The target is inositol monophosphatase from Pseudomonadota.

Target sequence: MAQPVTAILSRQGELAARARKFTKGANEASLLVGHVVSRALKTREGGAAEDIVVNAMVGDLDRMIEQMRSAHP

Starting minibinder sequence: TSMYRRIAVEMVENLQDAAGVDASAFIASLQNATADEEVEEAPDLKGDSHVDRTIIKKVNKINRKLLVKVIEKAAS

A model of the two together, with the target as the first chain:
Amino acid sequence: MAQPVTAILSRQGELAARARKFTKGANEASLLVGHVVSRALKTREGGAAEDIVVNAMVGDLDRMIEQMRSAHP
Amino acid sequence: TSMYRRIAVEMVENLQDAAGVDASAFIASLQNATADEEVEEAPDLKGDSHVDRTIIKKVNKINRKLLVKVIEKAAS
């Protein structure tokens, strides 16, 4: 069951749009999205529903945004 | 600076693991990448943005290749 891989890859645009709202430019957004996607691909579970996987990635992205903002206050 | 470099290194490491390939040479390139080596722009207050651009260029080059490998692995 390769469903999570497809879901993860198909959501990159949505993640990028979200990251751009909280970052100063496309460079930071691209790094955050790539990291979130890569982590999801590495740790993907075959049984997880697409919505659960996507929500986990959004949560992971939000956590990384907070880390980036702590470096920029 | 080091946060962006660390994020980029972790991303490539994750993709390397997901795709089952060895990208250690590229990871070393990211860890050693400096904007100062490629460009002599004024590093007065903005050195971080040039390191980020260098990191992103390197990651984009390898990211596409690794993603193809992840897709191939999942399909097999």

All structures and binding effects described here are computed, and none has been measured.

The first mutant changes the binder by N14→W and L67→Y, and predicted affinity falls far below that of the starting design, our incumbent. In the binder's first helix, N14 donates or accepts a hydrogen bond with target S38 and lies against target R39 and K42. Binder L67, in the third helix, only grazes target L9 and L41. Tryptophan removes the amide, and both replacements add bulk, so crowding is plausible. However, the mutant cannot be placed reliably on the target, and neither change can be blamed alone.

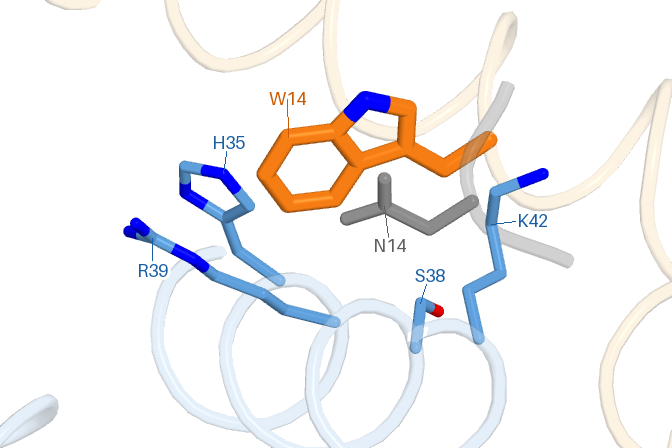
Binder N14→W beside target H35, S38, R39 and K42, with the old side chain gray, the new one orange and target residues blue. Only one of the repeated predictions is pictured each time, with dashes for its possible hydrogen bonds; the discussion ignores those that don't recur across predictions.

With A18→V and I56→L, computed binding is about the same. In the first helix, valine keeps alanine's contact with target L41 and also reaches K42. In the third, leucine extends position 56 from target N27 to E28 and L31 as well. Meanwhile, binder N14 loses touch with target R39. The added contacts bring no net benefit, and the incumbent stays.

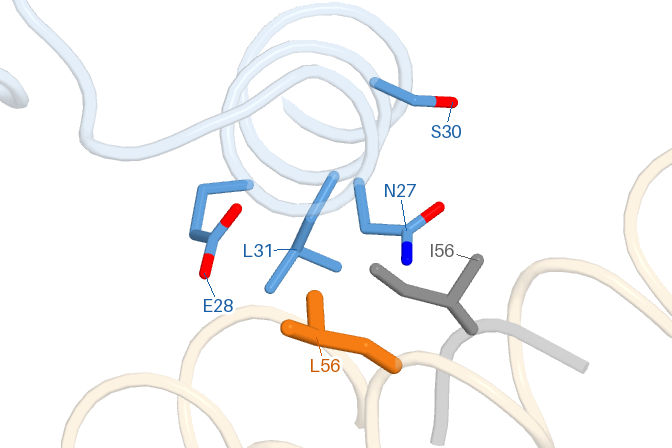
Binder I56→L with target N27, E28, S30 and L31.

N14→D, on its own, underperforms in silico. Aspartate is nearly the same shape as asparagine, but it is negatively charged and cannot donate a side-chain hydrogen bond. One might expect target R39 and K42 to welcome that charge. The result suggests instead that the neutral amide's pairing with target S38 matters more, although there is no dependable model of the complex to confirm this.

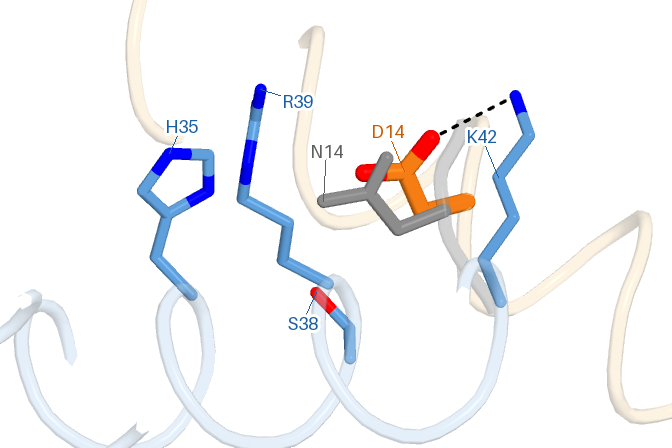
Binder N14→D with target H35, S38, R39 and K42.

R53→K leaves predicted affinity essentially unchanged. This third-helix position makes no lasting contact with the target as either arginine or lysine. Exchanging one long, positive side chain for another appears to give the interface little to respond to, and the change is not kept.

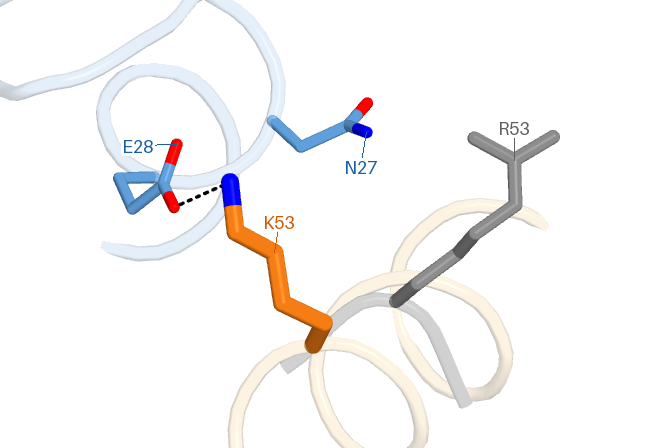
Binder R53→K with target N27 and E28.

Computed binding goes down when L15→V is combined with N60→D. Binder L15 rests against target S38 from the first helix, while binder N60 brushes target S30 from the third. Valine is shorter than leucine and less comfortable in a helix, and aspartate brings a charge close to the target surface. Either could be costly, but the mutant's bound arrangement is uncertain and the two effects cannot be separated.

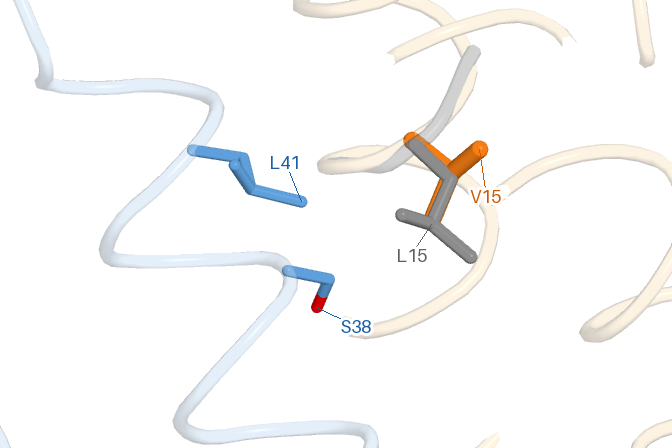
Binder L15→V with target S38 and L41.

The next mutant carries I7→V and M11→R, and its predicted affinity falls. These residues sit a turn apart on the binder's first helix, where I7 meets target L31, H35 and M64, and M11 covers target G34, H35 and S38. Valine would trim the first nonpolar contact, and arginine would put a charge where it may be hard to keep hydrated. Both explanations are inferences, since no trustworthy placement emerges for the mutant.

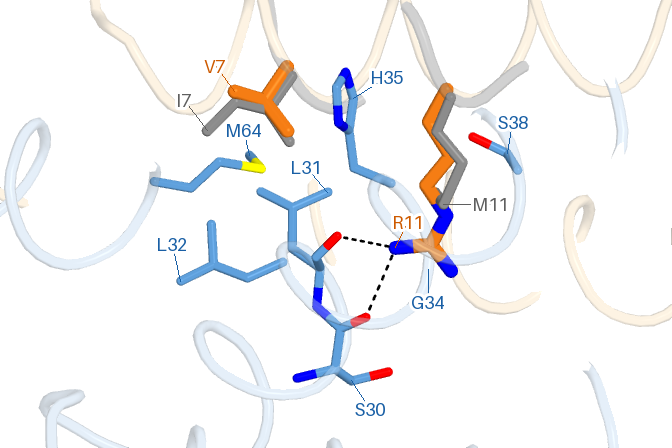
Binder M11→R and I7→V with target S30, L31, L32, G34, H35, S38 and M64.

Together, M3→I and L15→N underperform badly in silico. Near the start of the first helix, binder M3 reaches target Q67, M68 and A71, a patch that the stiffer, branched isoleucine may fit less well. Asparagine at position 15 replaces the nonpolar side chain lying against target S38 and might also unsettle the binder's own fold. The prediction does not settle on a complex, and each change's share of the loss is unknown.

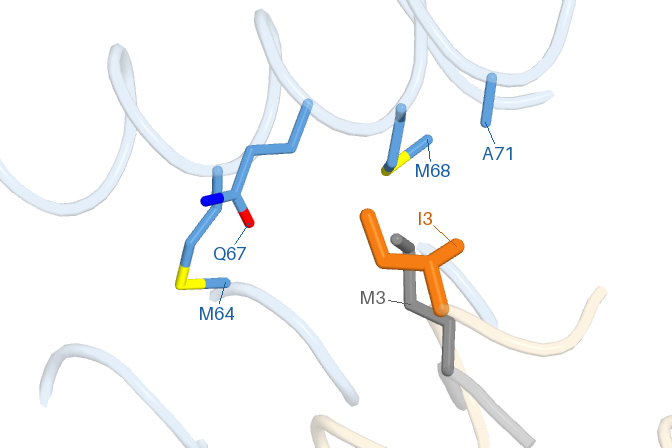
Binder M3→I with target M64, Q67, M68 and A71.

Predicted affinity falls with the single change N14→T. Threonine can form hydrogen bonds, but its hydroxyl sits closer to the backbone than asparagine's amide, so it may not reproduce the bond to target S38 or the contacts with R39 and K42. Its own contacts cannot be assigned with confidence. Taken with the aspartate result, this suggests that being small and polar is not enough here.

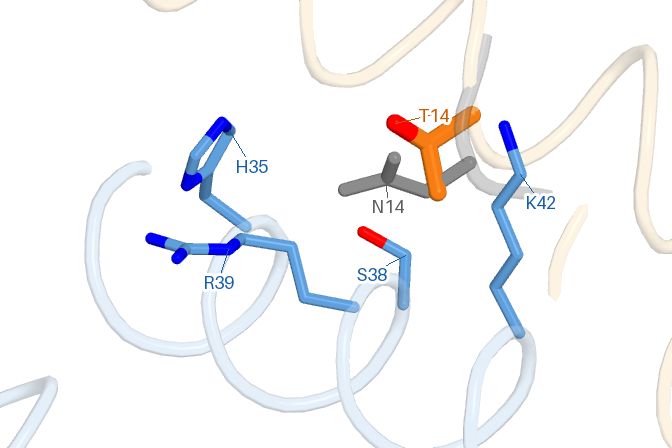
Binder N14→T with target H35, S38, R39 and K42.

For M11→Y with I71→S, computed binding goes down sharply. Binder M11 lies over target G34, where the lack of a side chain allows a close approach, and a rigid ring may not fit where flexible methionine does. In the third helix, serine gives up the hydrophobic surface that binder I71 offers target L9. With no reliable bound structure, either or both could be responsible. The starting design remains the incumbent.

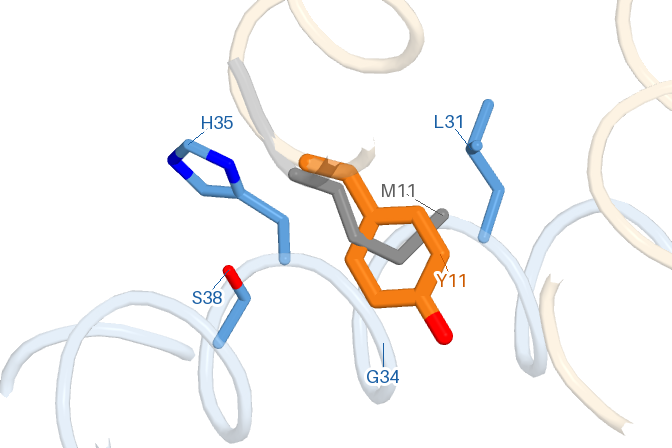
Binder M11→Y with target L31, G34, H35 and S38.

R53→M performs on a par with the incumbent in silico. Unlike arginine, methionine settles against target N27, but farther along the same helix binder A74 loses its contact with target V5. Position 53 thus tolerates both lysine and an uncharged side chain, which suggests that its charge contributes little. The change is set aside.

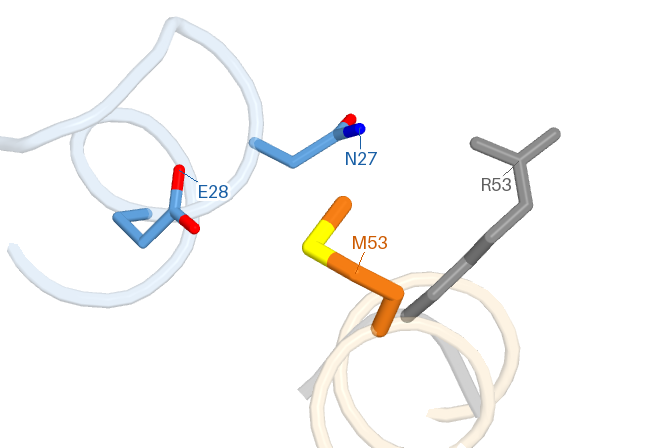
Binder R53→M with target N27 and E28.

With V59→A, predicted affinity rises greatly. Valine at this third-helix position has no persistent target contact, and alanine only skims target L31. Elsewhere, however, binder M11 gains a contact with that same leucine. Alanine favors helices more than valine does, and its smaller size may let the binder's helices sit better against each other and the target. That is an inference, as the contacts alone hardly explain so large a gain. This mutant becomes the incumbent.

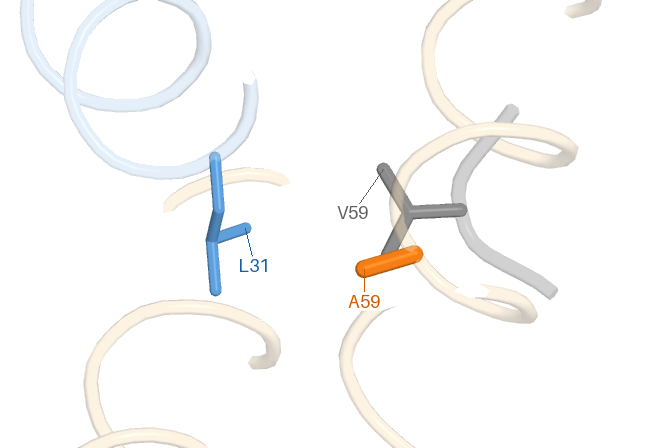
Binder V59→A with target L31.

On the new incumbent, I7→G sends computed binding steeply down. Isoleucine spans target L31, H35 and M64, whereas glycine retains only a faint contact with H35. The loss spreads along the first helix, with binder M3 parting from target M68 and binder M11 from target L31. Glycine probably both leaves a cavity and loosens the helix, which points to I7 as a central hydrophobic anchor.

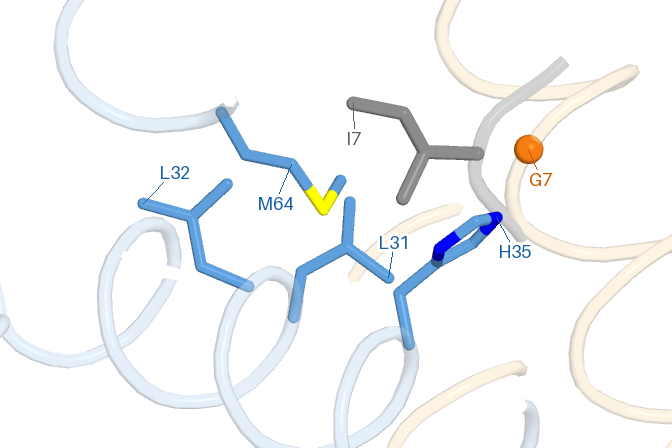
Binder I7→G with target L31, L32, H35 and M64.

Pairing R53→K with I56→L makes no appreciable difference to predicted affinity. Lysine, like arginine, forms no stable contact. Binder I56 already touches target N27 and L31 in this incumbent, and leucine adds target E28, while binder M11 loses target L31. The contacts seem to be redistributed without being improved, and neither change is retained.

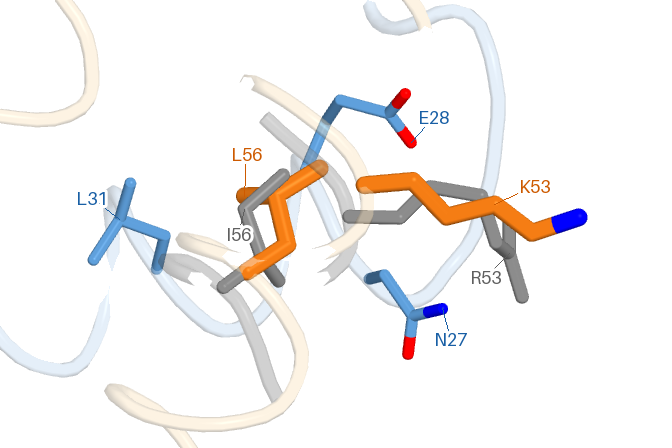
Binder I56→L and R53→K with target N27, E28 and L31.

Computed binding holds steady with E10→D and I56→L. From the first helix, binder E10 forms a hydrogen bond with target H35, which aspartate, one methylene shorter, scarcely reaches. Binder L56 again picks up target E28, and binder M11 again leaves target L31. Unless the leucine compensates for it, the lost hydrogen bond appears to be worth little, as often happens when water can supply a substitute.

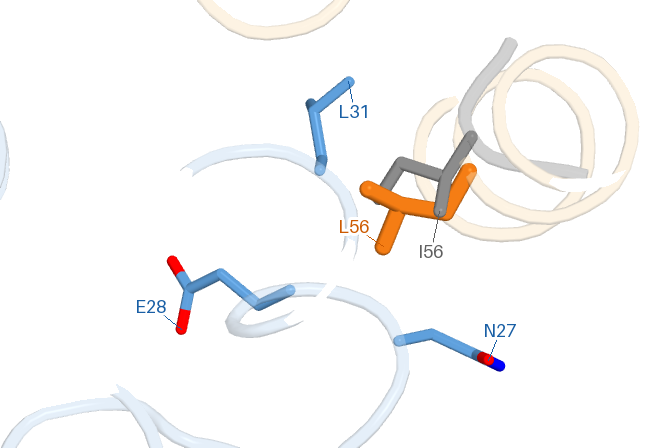
Binder I56→L with target N27, E28 and L31.

A mutant bearing N14→W and N60→E underperforms the incumbent by a wide margin in silico. Tryptophan again removes the amide that bonds to target S38. Glutamate puts a longer, charged side chain where binder N60 lightly touches target N27, S30 and L31, possibly within range of repulsion from target E28. No convincing complex is predicted. Tryptophan has not been tested alone, but every mutant that replaces binder N14 has lost predicted affinity.

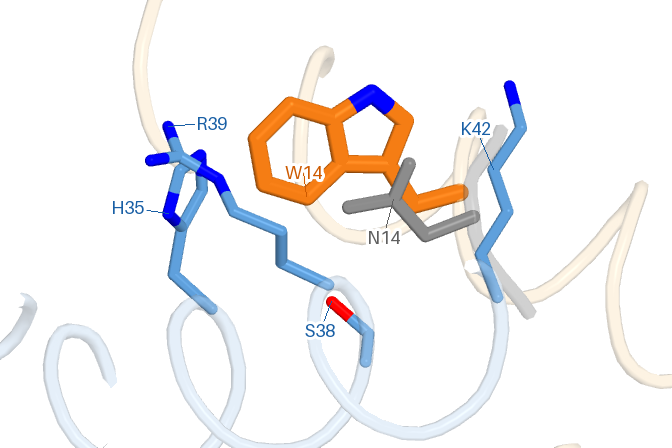
Binder N14→W with target H35, S38, R39 and K42.

E10→D plus A18→V leaves predicted affinity about where it was. The hydrogen bond to target H35 again dwindles to a slight touch, and valine contacts target K42 as well as L41. At the same time, binder N14 loses target R39 and binder V70 loses target L41. The larger side chain at position 18 may gain its contact at the expense of other binder residues. Neither change goes forward.

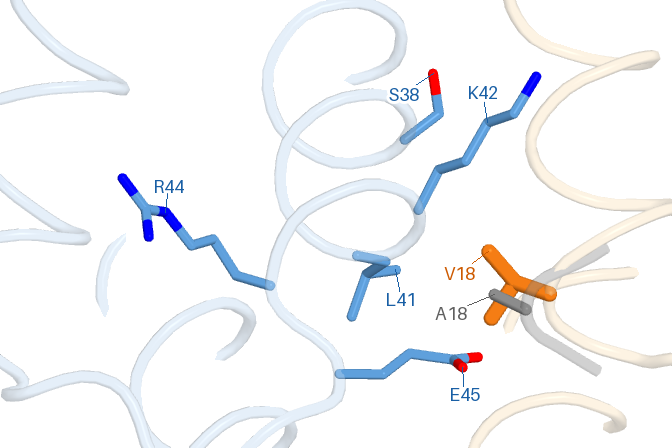
Binder A18→V with target S38, L41, K42, R44 and E45.

L30→I and I56→L together roughly match the incumbent in silico. Binder position 30 lies in the second helix and has no sustained target contact with either side chain. Binder L56 repeats its familiar pattern, adding target E28 while binder M11 loses target L31. Leucine at 56 has now made little difference alongside several partners, so the two isomers seem interchangeable there. The incumbent still carries only V59→A.

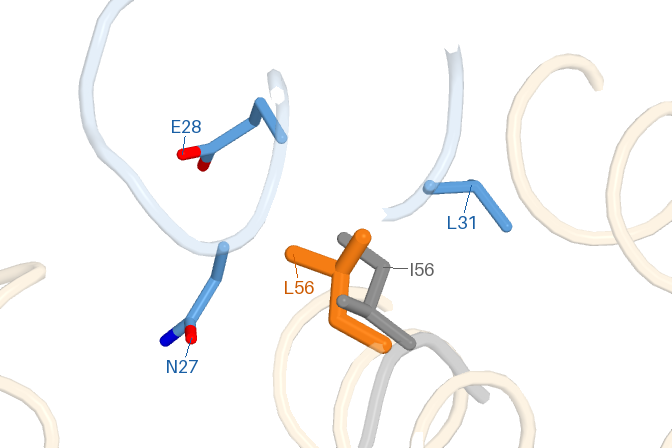
Binder I56→L with target N27, E28 and L31.

With D48→L and K57→L, computed binding goes up. Neither original residue engages the target consistently. Binder L48, in a loop, now lies against target K24, perhaps along the nonpolar part of the lysine, while binder L57 in the third helix just reaches target N27. Binder D44 also joins the interface, touching target G25 and forming hydrogen bonds to the backbone of target A26 and N27. A better seated loop is a plausible cause, though neither leucine can be credited alone. Both enter the incumbent.

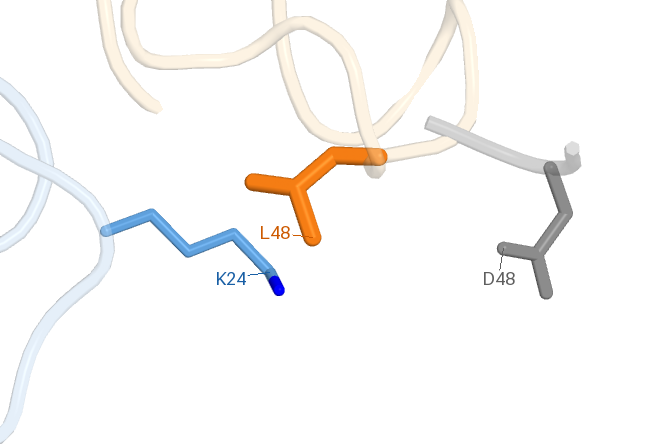
Binder D48→L with target K24, the old binder overlaid on the new pose.

T1→S combined with M3→W outperforms that incumbent in silico. Binder position 1 has no regular target contact before or after. Binder M3 by now rests only against target M68, whereas tryptophan spreads across target L32, M64, Q67, M68 and A71, and binder Y4 gains target H72. The broad indole ring seems well suited to this mostly nonpolar patch and is the likelier cause, although no mutant isolates it. Both changes are kept.

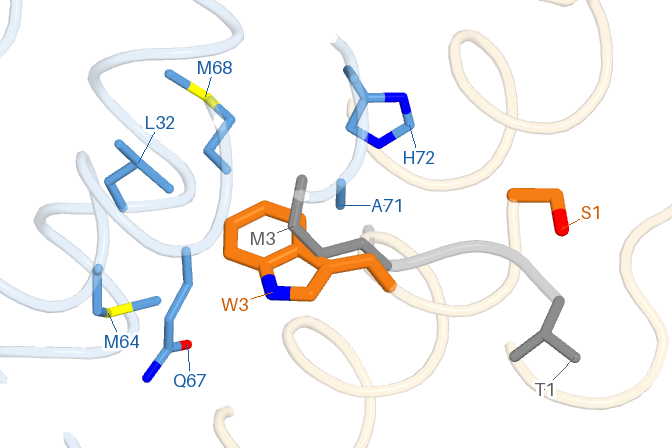
Binder M3→W and T1→S with target L32, M64, Q67, M68, A71 and H72.

The best design of the series therefore carries T1→S, M3→W, D48→L, K57→L and V59→A. Its predicted affinity is far above that of the starting design, and its interface is modelled with confidence.

Its sequence is: SSWYRRIAVEMVENLQDAAGVDASAFIASLQNATADEEVEEAPDLKGLSHVDRTIILKANKINRKLLVKVIEKAAS

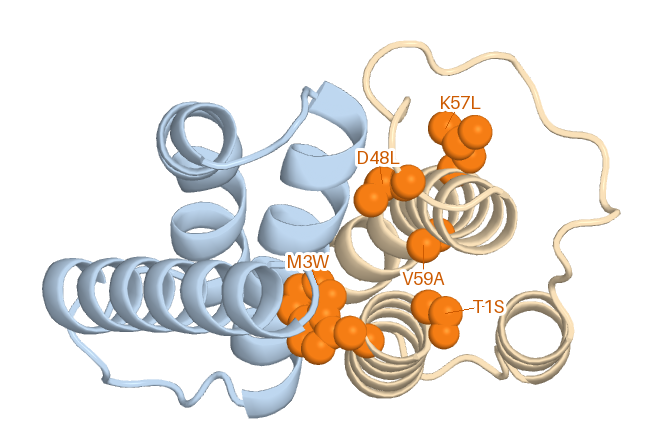
The whole final complex, with the target pale blue, the binder pale orange and side chains that differ from the start as orange spheres.

Against this target, the predictions favor a binder whose first helix presents a closely fitted, largely nonpolar face. In the best design, binder W3 covers the patch around target M64 and M68, and binder Y4 lies against target L31 and H72 while bonding to E28. Binder I7 bridges target L31, H35 and M64, and the flexible M11 crosses target G34. Farther along, binder position 14 prefers asparagine, bonded to target S38, over aspartate or threonine. It is flanked by the nonpolar L15 and by D17, whose salt bridge to target K42 is modelled but untested.

Beyond that helix, the predictions favor a small alanine at binder position 59 and the leucine pair at 48 and 57, with binder D44 engaging the target backbone at A26 and N27. Binder N60 also bonds to the target backbone in the best design, while the hydrophobic V70, I71 and A74 meet target L41, L9 and V5, respectively. Binder positions 10, 18, 30, 53 and 56 accept the modest changes tried without a computed gain.

The predictions argue most directly against removing the side chain at binder position 7 or replacing the amide at 14. On the less certain evidence of paired changes, they also discourage a charge or an aromatic ring at 11, a shorter or polar residue at 15, an acid at 60, extra bulk at 67 and a small polar residue at 71.